Target, a thioredoxin from Cytophagales: MPKKNPKEIITKGLDAVLVDFRADWCGPCQTMDPIIEEVLDGLGGKIKLLKLNIDKHPQMAQQFAVRSIPHYILFKKGKILWRKGGILPKRELEKALKGFV

Starting binder, a 90-residue minibinder: GRNYMIIDFDPDEMLENEEQGEQFEELMEEMREAFEEYLASDEDDDDDDDDDDDAAAAAETLRIMQTFFDMYDEYRELRERRGLRRLRRQ

Folding the sequences together gives this model.
Amino acid sequence: MPKKNPKEIITKGLDAVLVDFRADWCGPCQTMDPIIEEVLDGLGGKIKLLKLNIDKHPQMAQQFAVRSIPHYILFKKGKILWRKGGILPKRELEKALKGFV
Amino acid sequence: GRNYMIIDFDPDEMLENEEQGEQFEELMEEMREAFEEYLASDEDDDDDDDDDDDAAAAAETLRIMQTFFDMYDEYRELRERRGLRRLRRQ
């Protein structure tokens, strides 16, 4: 069994997930959308984006201990590697995510 | 196409968009497998440091992952119920 099949590894077991806690009324969340997409695209698709709307799923924000939005959690290999509340500049987001890809 | 996957978790939309639903299921199954592997490795370490910050971090990770899997299981139940309703209408 090969240890590394490039396409299978990229799609099956090495992808990180950035969770974006947000709501429709959240202007700063909308401001961050193009920034997040630009950063993730620049990282070559190594990070999947999962958007969670806390108004549509209010129990999730409480269960995730998210008190304010936007809030970001990076998950990989069964662990939370990074989390950040609030907006942040593109360069800071790039620096935070680059180390985990 | 983009080089990355964007999933907006909205069960009603995911049930109507088969591609998004399949992407979400693949993501959640990958996360479940990785987490189960993590738990099995941690239990085999013969580690007795419950008083360390690692114990608190592990408990937080477990809680958050269980929340993800509960969300996924609710989505799968909704998908099964929606499939049954469509069959009855046909």
């Amino acid at each position: 069994m090969p240890k590394k099949n490039p396409k299978e590894i990229i799609t099956k077991g090495l992808d990180a997930v950035l969770v974006d806690f947000r709501a429709d009324w959240c202007g700063p969340c909308q401001t961050m959308d193009p920034i997040i997409e630009e950063v993730l695209d620049g990282l070559g698709g190594k990070i999947k984006l999962l958007k969670l709307n806390i108004d549509k799923h209010p129990q999730m924000a409480q269960q995730f201990a998210v008190r304010s939005i936007p809030h970001y959690i990076l998950f990989k290999k069964g662990k939370i590697l990074w989390r950040k509340g609030g907006i942040l500049p593109k360069r800071e987001l790039e620096k935070a995510l680059k180390g985990f890809v | 196409g983009r080089n990355y996957m964007i999933i907006d978790f909205d069960p009603d939309e995911m049930l109507e968009n088969e591609e998004q639903g399949e992407q979400f299921e693949e993501l959640m199954e990958e996360m479940r497998e990785a987490f189960e592997e993590y738990l099995a490795s941690d239990e085999d370490d013969d580690d007795d440091d419950d008083d360390d910050d690692d114990a608190a971090a592990a408990a937080e990770t477990l809680r958050i992952m269980q929340t993800f899997f509960d969300m996924y299981d609710e989505y799968r139940e909704l998908r099964e119920r929606r499939g049954l309703r469509r069959l009855r209408r046909q």

The site comprised an exposed strand edge (target L49 to K51) and a neighbouring, largely hydrophobic surface (target V17, L50, L52, M60, F64, F75). Binder residues 5 to 9 paired with the edge through backbone hydrogen bonds, while the binder's second and third helices covered the surface. All structures were computed, and every effect on binding was judged from how a predicted interface scored, with nothing measured.

Residues marked "target" belong to thioredoxin, and all others to the binder. The starting design served as the first running best.

## Variant 1

R2N, I6F and F9M gave a variant inferior by the score. It had no reliable pose, so its contacts were unknown. I6 had rested on target L49 and K51, and F9 on target L52 and H57; reshaping both may have disturbed the strand pairing.

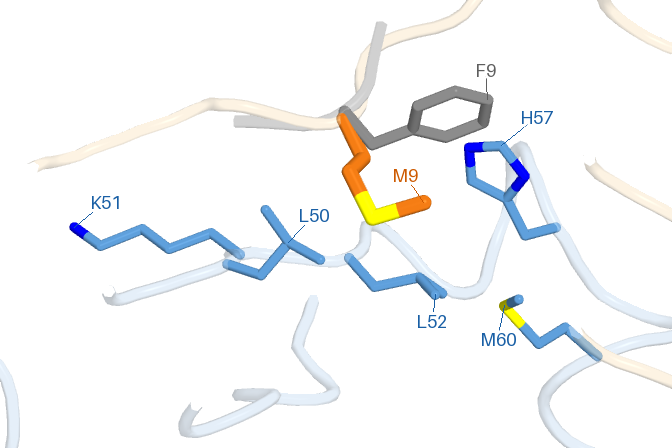
F9M near target L52 and H57, with the old side chain gray, the new one orange and target residues blue. Throughout, dashed lines are the polar contacts of just the one model drawn; the text follows the consensus of the predictions, so the two can differ.

## Variant 2

With I7N and M31I, the design scored as inferior and could not be placed confidently. I7 had packed against target L50, and M31 against target V17 and F75. Polar asparagine probably suited such nonpolar surroundings poorly, though either substitution could have been responsible.

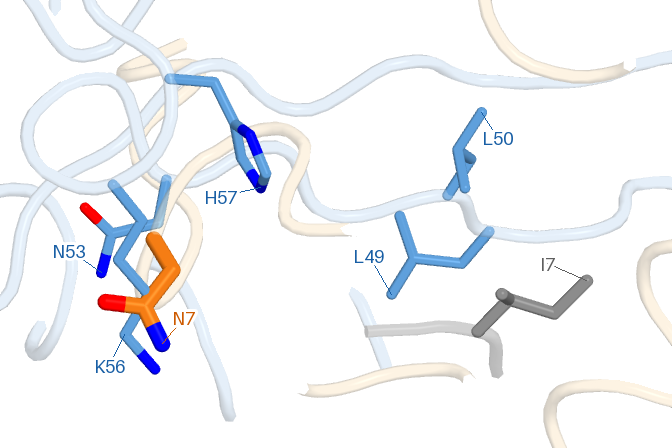
I7N overlaid on the earlier pose, near target L49 and L50.

## Variant 3

P11I, I64S and F68V together were inferior by the score, with an uncertain pose. P11 had only grazed target H57, but I64 had touched target F64 and I80, and F68 target V19, L52 and F64. Shrinking both helix residues plausibly removed too much hydrophobic surface.

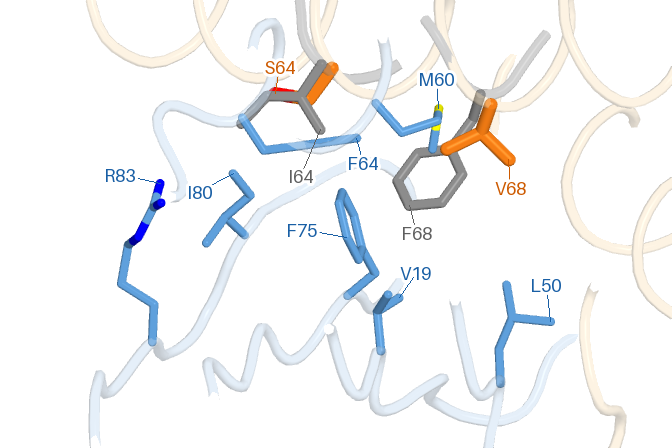
I64S and F68V near target V19, F64 and I80.

## Variant 4

The score rated N3L with M31Y inferior, and no dependable pose emerged. N3 had been peripheral. A rigid tyrosine may have fitted against target V17 and F75 less readily than flexible methionine.

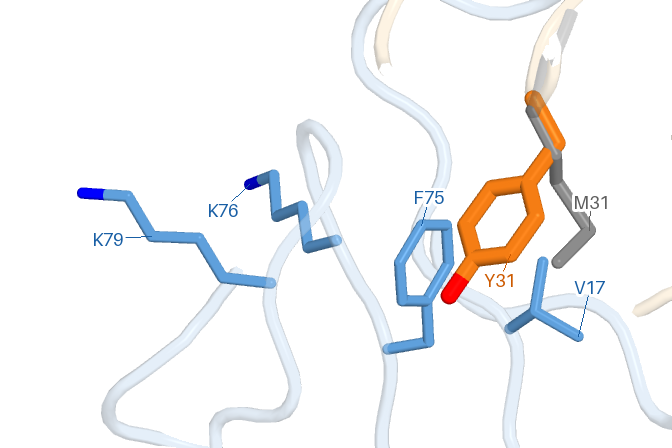
M31Y overlaid on the earlier pose, near target V17 and F75.

## Variant 5

D10N, F35I and Y38R left the score essentially level and were not kept. N10 lost the salt bridge to target K56, and R38 placed a positive charge beside target K79. I35 retained target G78 and added target F75, perhaps offsetting those costs.

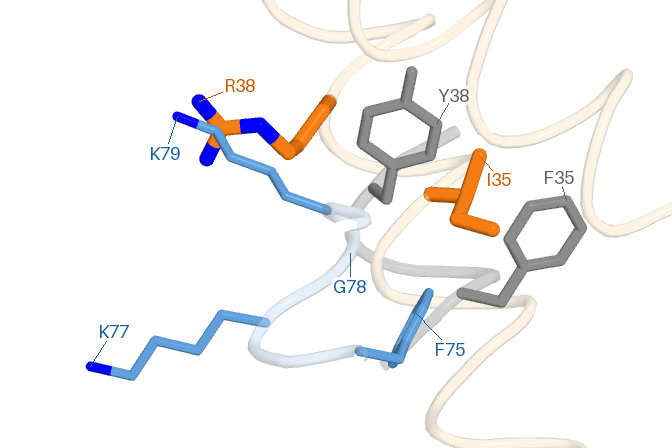
Y38R and F35I near target F75, G78 and K79.

## Variant 6

R2P, M5L and F68L were far superior by the score, and this variant became the running best. P2 made no lasting contact, while L5 preserved methionine's packing on target K48 and backbone bond to target L49. L68 kept target L52 but gave up target V19 and F64.

Nearby, T61 gained a hydrogen bond to target R83, which lost its salt bridge with E60, and T67 reached target Q59 and M60. Leucine may have let the helix settle better, but no substitution was tested alone.

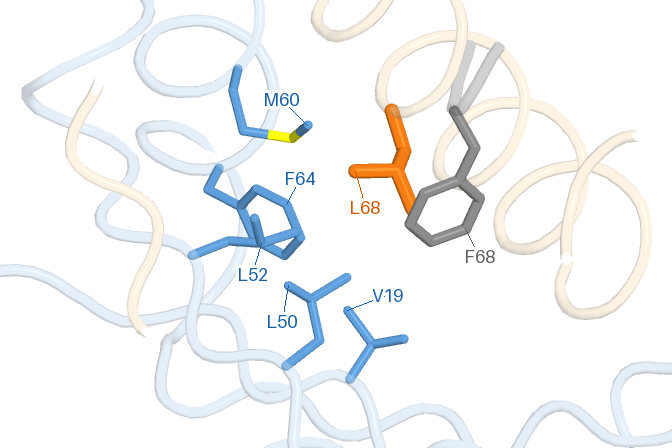
F68L near target V19, L52 and F64.

## Variant 7

E26D with D46Q scored about the same as the running best and was set aside. Neither position touched the target steadily, before or after.

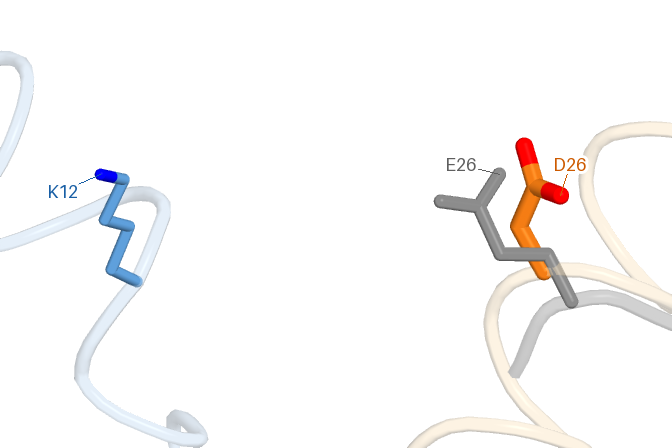
E26D near target K12.

## Variant 8

By the score, P11L, D49G and I64A were far inferior. L11 still met target H57, and position 49 stayed off the interface. I64 had packed on target F21, F64 and I73, whereas A64 touched target F64 and F75. The pose shifted and T61 lost its bond to target R83, suggesting that alanine was too small to brace the helix.

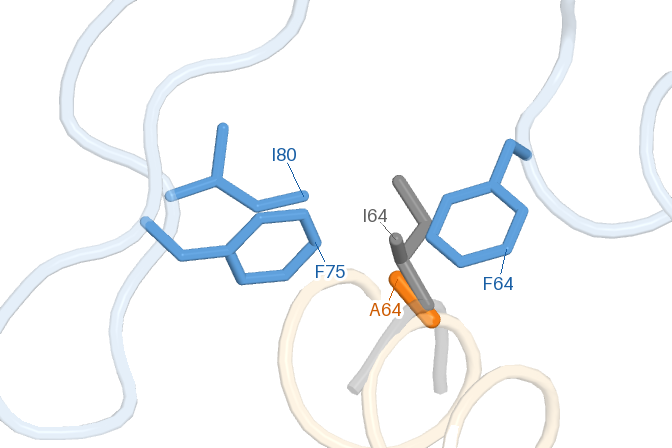
I64A near target F64, F75 and I80, with the old binder overlaid on the new pose.

## Variant 9

The combination N3D, I6L and M71L proved far inferior by the score. N3 had hydrogen-bonded to target D41, an acid that D3 would be expected to repel. That bond vanished and the binder moved, with L6 now against target I9 and backbone-bonded to target L49. L71 retained target H57 and M60, so the trouble more likely lay near the strand.

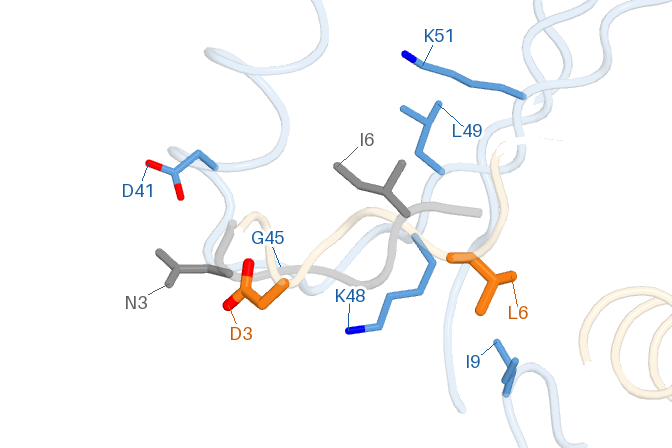
N3D and I6L near target I9, D41, K48 and L49.

## Variant 10

I6P plus P11F scored as far inferior, leaving no trustworthy pose. The original residues had touched target L49 and H57, respectively. Proline lacks a backbone NH and suits strands poorly, so it may have distorted the paired segment.

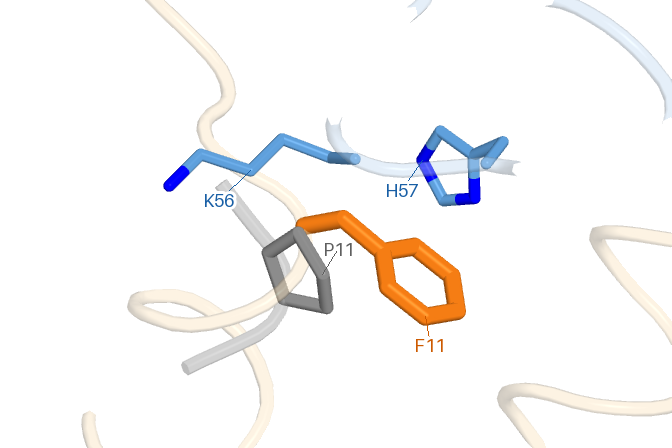
P11F overlaid on the earlier pose, near target K56 and H57.

## Variant 11

Y4F and I7L made little difference to the score and were not carried forward. F4 kept tyrosine's contacts with target L40, D41, G45 and L49 and added target E37, so the hydroxyl seemed dispensable. L7 lost packing on target L50 but held the backbone bonds to target L49 and K51.

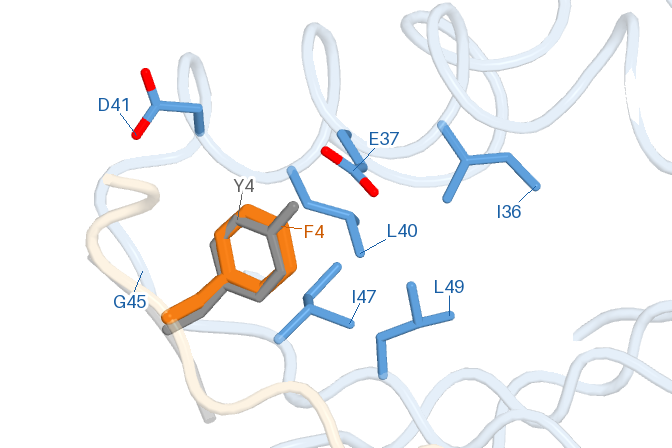
Y4F near target E37, L40, D41 and L49.

## Variant 12

A variant carrying Y4S, P11N and A34I was far inferior by the score, and its placement was unresolved. Serine probably could not replace the ring against target L40 and L49. Changing P11 beside target H57, or enlarging A34 beside target K77, may also have contributed.

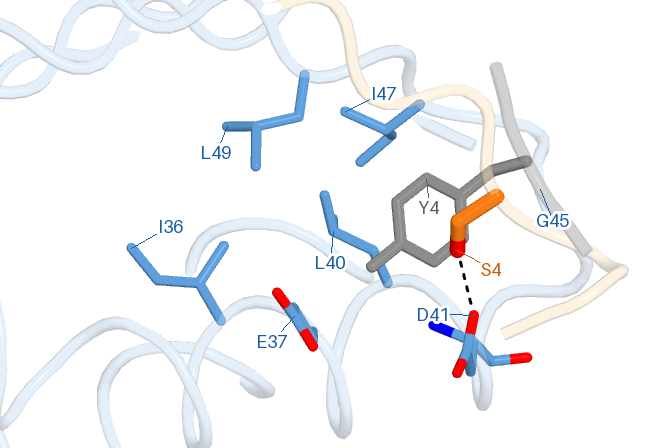
Y4S near target L40, D41 and L49.

## Variant 13

For I7H with M31I, the score was far inferior and the pose again uncertain. Histidine brought polarity to the position facing target L50, and branched isoleucine replaced methionine against target V17 and F75. Since M31I also accompanied I7N, blame could not be divided between the positions.

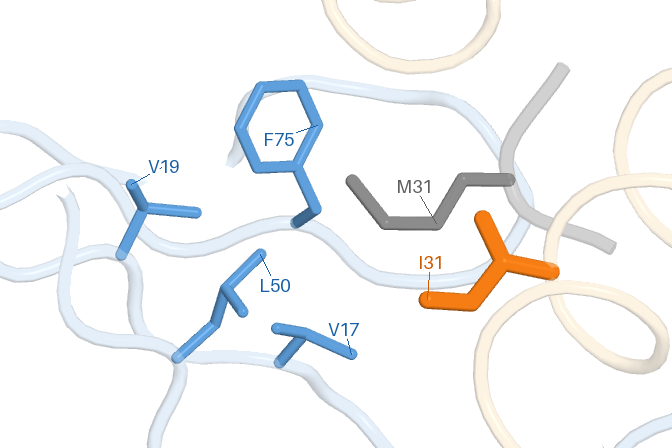
M31I near target V17, L50 and F75.

## Variant 14

L27A and E30Y came out inferior by the score. L27's packing on target V17 and L50 disappeared, as did E30's salt bridge to target K48. Y30 hydrogen-bonded to the backbone of target I10 and G78, but the pose shifted and Y4 left target L40 and D41. The new contacts apparently did not repay the losses.

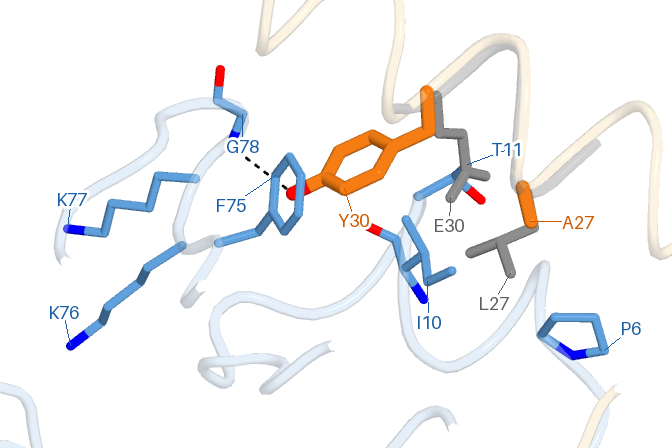
E30Y and L27A near target P6, I10 and G78, with the old binder overlaid on the new pose.

## Variant 15

Introducing E30K and L62E made the design inferior by the score. Position 62 had no steady contact either way. Reversing the charge at 30 removed the salt bridge to target K48, which may explain why the pose moved.

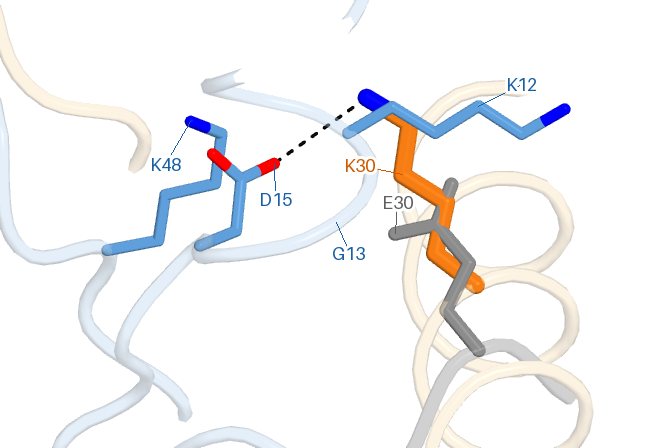
E30K near target D15 and K48.

## Variant 16

I6V with E74D was superior by the score, and both joined the running best. Valine, a good strand former, maintained the packing on target L49. E74 had made no steady contact, but the shorter D74 hydrogen-bonded to target H57, while F9 moved from that histidine to target K56. The new bond was a plausible, though unisolated, source of the gain.

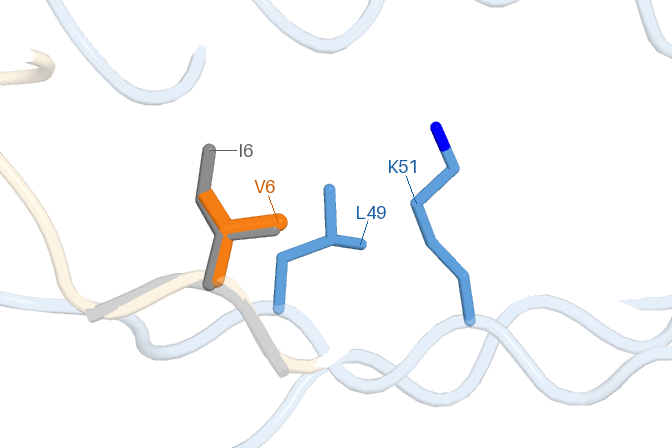
I6V near target L49 and K51.

## Variant 17

D8F and M71V yielded an inferior score. F8 lay against target K51, as aspartate had, but without a complementary charge. M71 had spanned target L52, H57 and M60, whereas V71 reached only the histidine, suggesting that length mattered. D74 also lost its hydrogen bond.

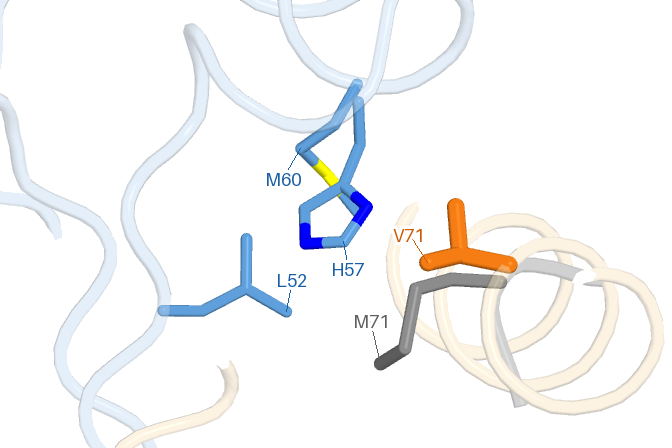
M71V near target L52, H57 and M60.

## Variant 18

Q20K, A58L and Y72H were superior by the score and entered the running best. None of these positions contacted the target steadily, before or after, so the contacts did not explain the gain.

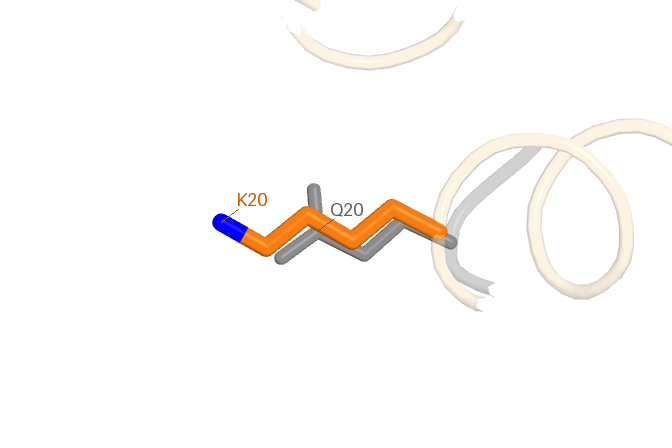
Q20K, with no target residue close enough to be drawn.

## Variant 19

P2G with D8G scored as inferior and was dropped. G2 only brushed target D41, and G8 lost most of the contact with target K51, although V6 now touched that lysine. Two glycines may also have loosened the segment.

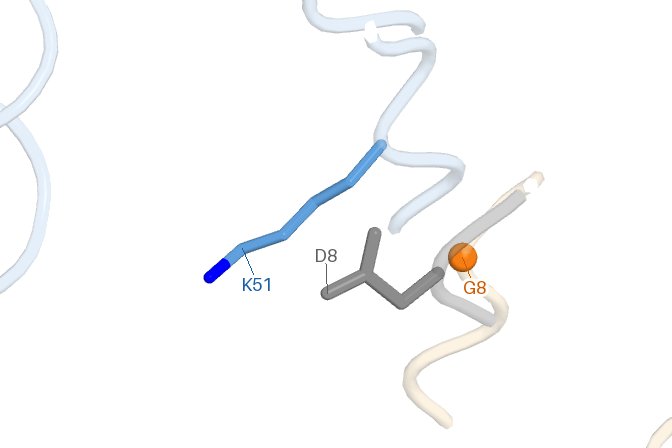
D8G near target K51.

## What this target wants

Variant 18 was the overall best, far superior to the start by the score and with a confidently predicted interface. It carried R2P, M5L, I6V, Q20K, A58L, F68L, Y72H and E74D.

Final sequence: GPNYLVIDFDPDEMLENEEKGEQFEELMEEMREAFEEYLASDEDDDDDDDDDDDAAALAETLRIMQTLFDMHDDYRELRERRGLRRLRRQ

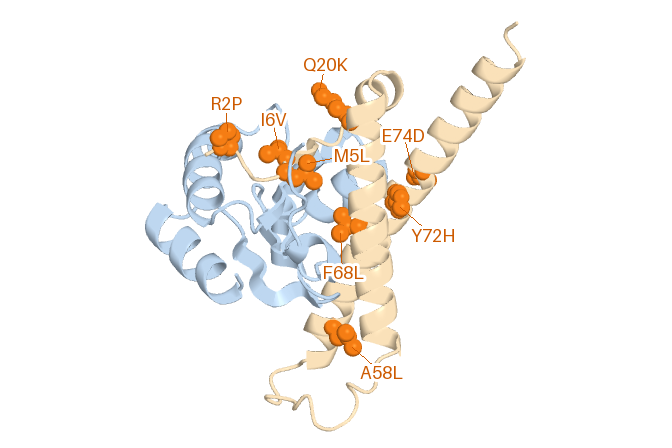
The final complex, with the target pale blue, the binder pale orange and side chains that differ from the start as orange spheres.

Because substitutions came in groups, preferences at single positions remained inferences. The predictions favored an intact strand, with L5, I7 and F9 bonded to the backbone of target L49 and K51. They also favored an aromatic ring at 4 against target L40, valine or isoleucine at 6, and isoleucine or leucine at 7.

On the helices, they favored substantial aliphatic side chains: L27 and M31 over target V17, I64 at target I80, L68 at target F21, and a long M71 across target L52 and M60. Around these, the favored design placed acids at 8, 30 and 74, facing target K51, K48 and H57.

The predictions argued against proline or glycine in the strand, polar residues at 7, small ones at 4, 27 or 64, replacing P11 or M31, and putting like charges opposite target D41 or K48.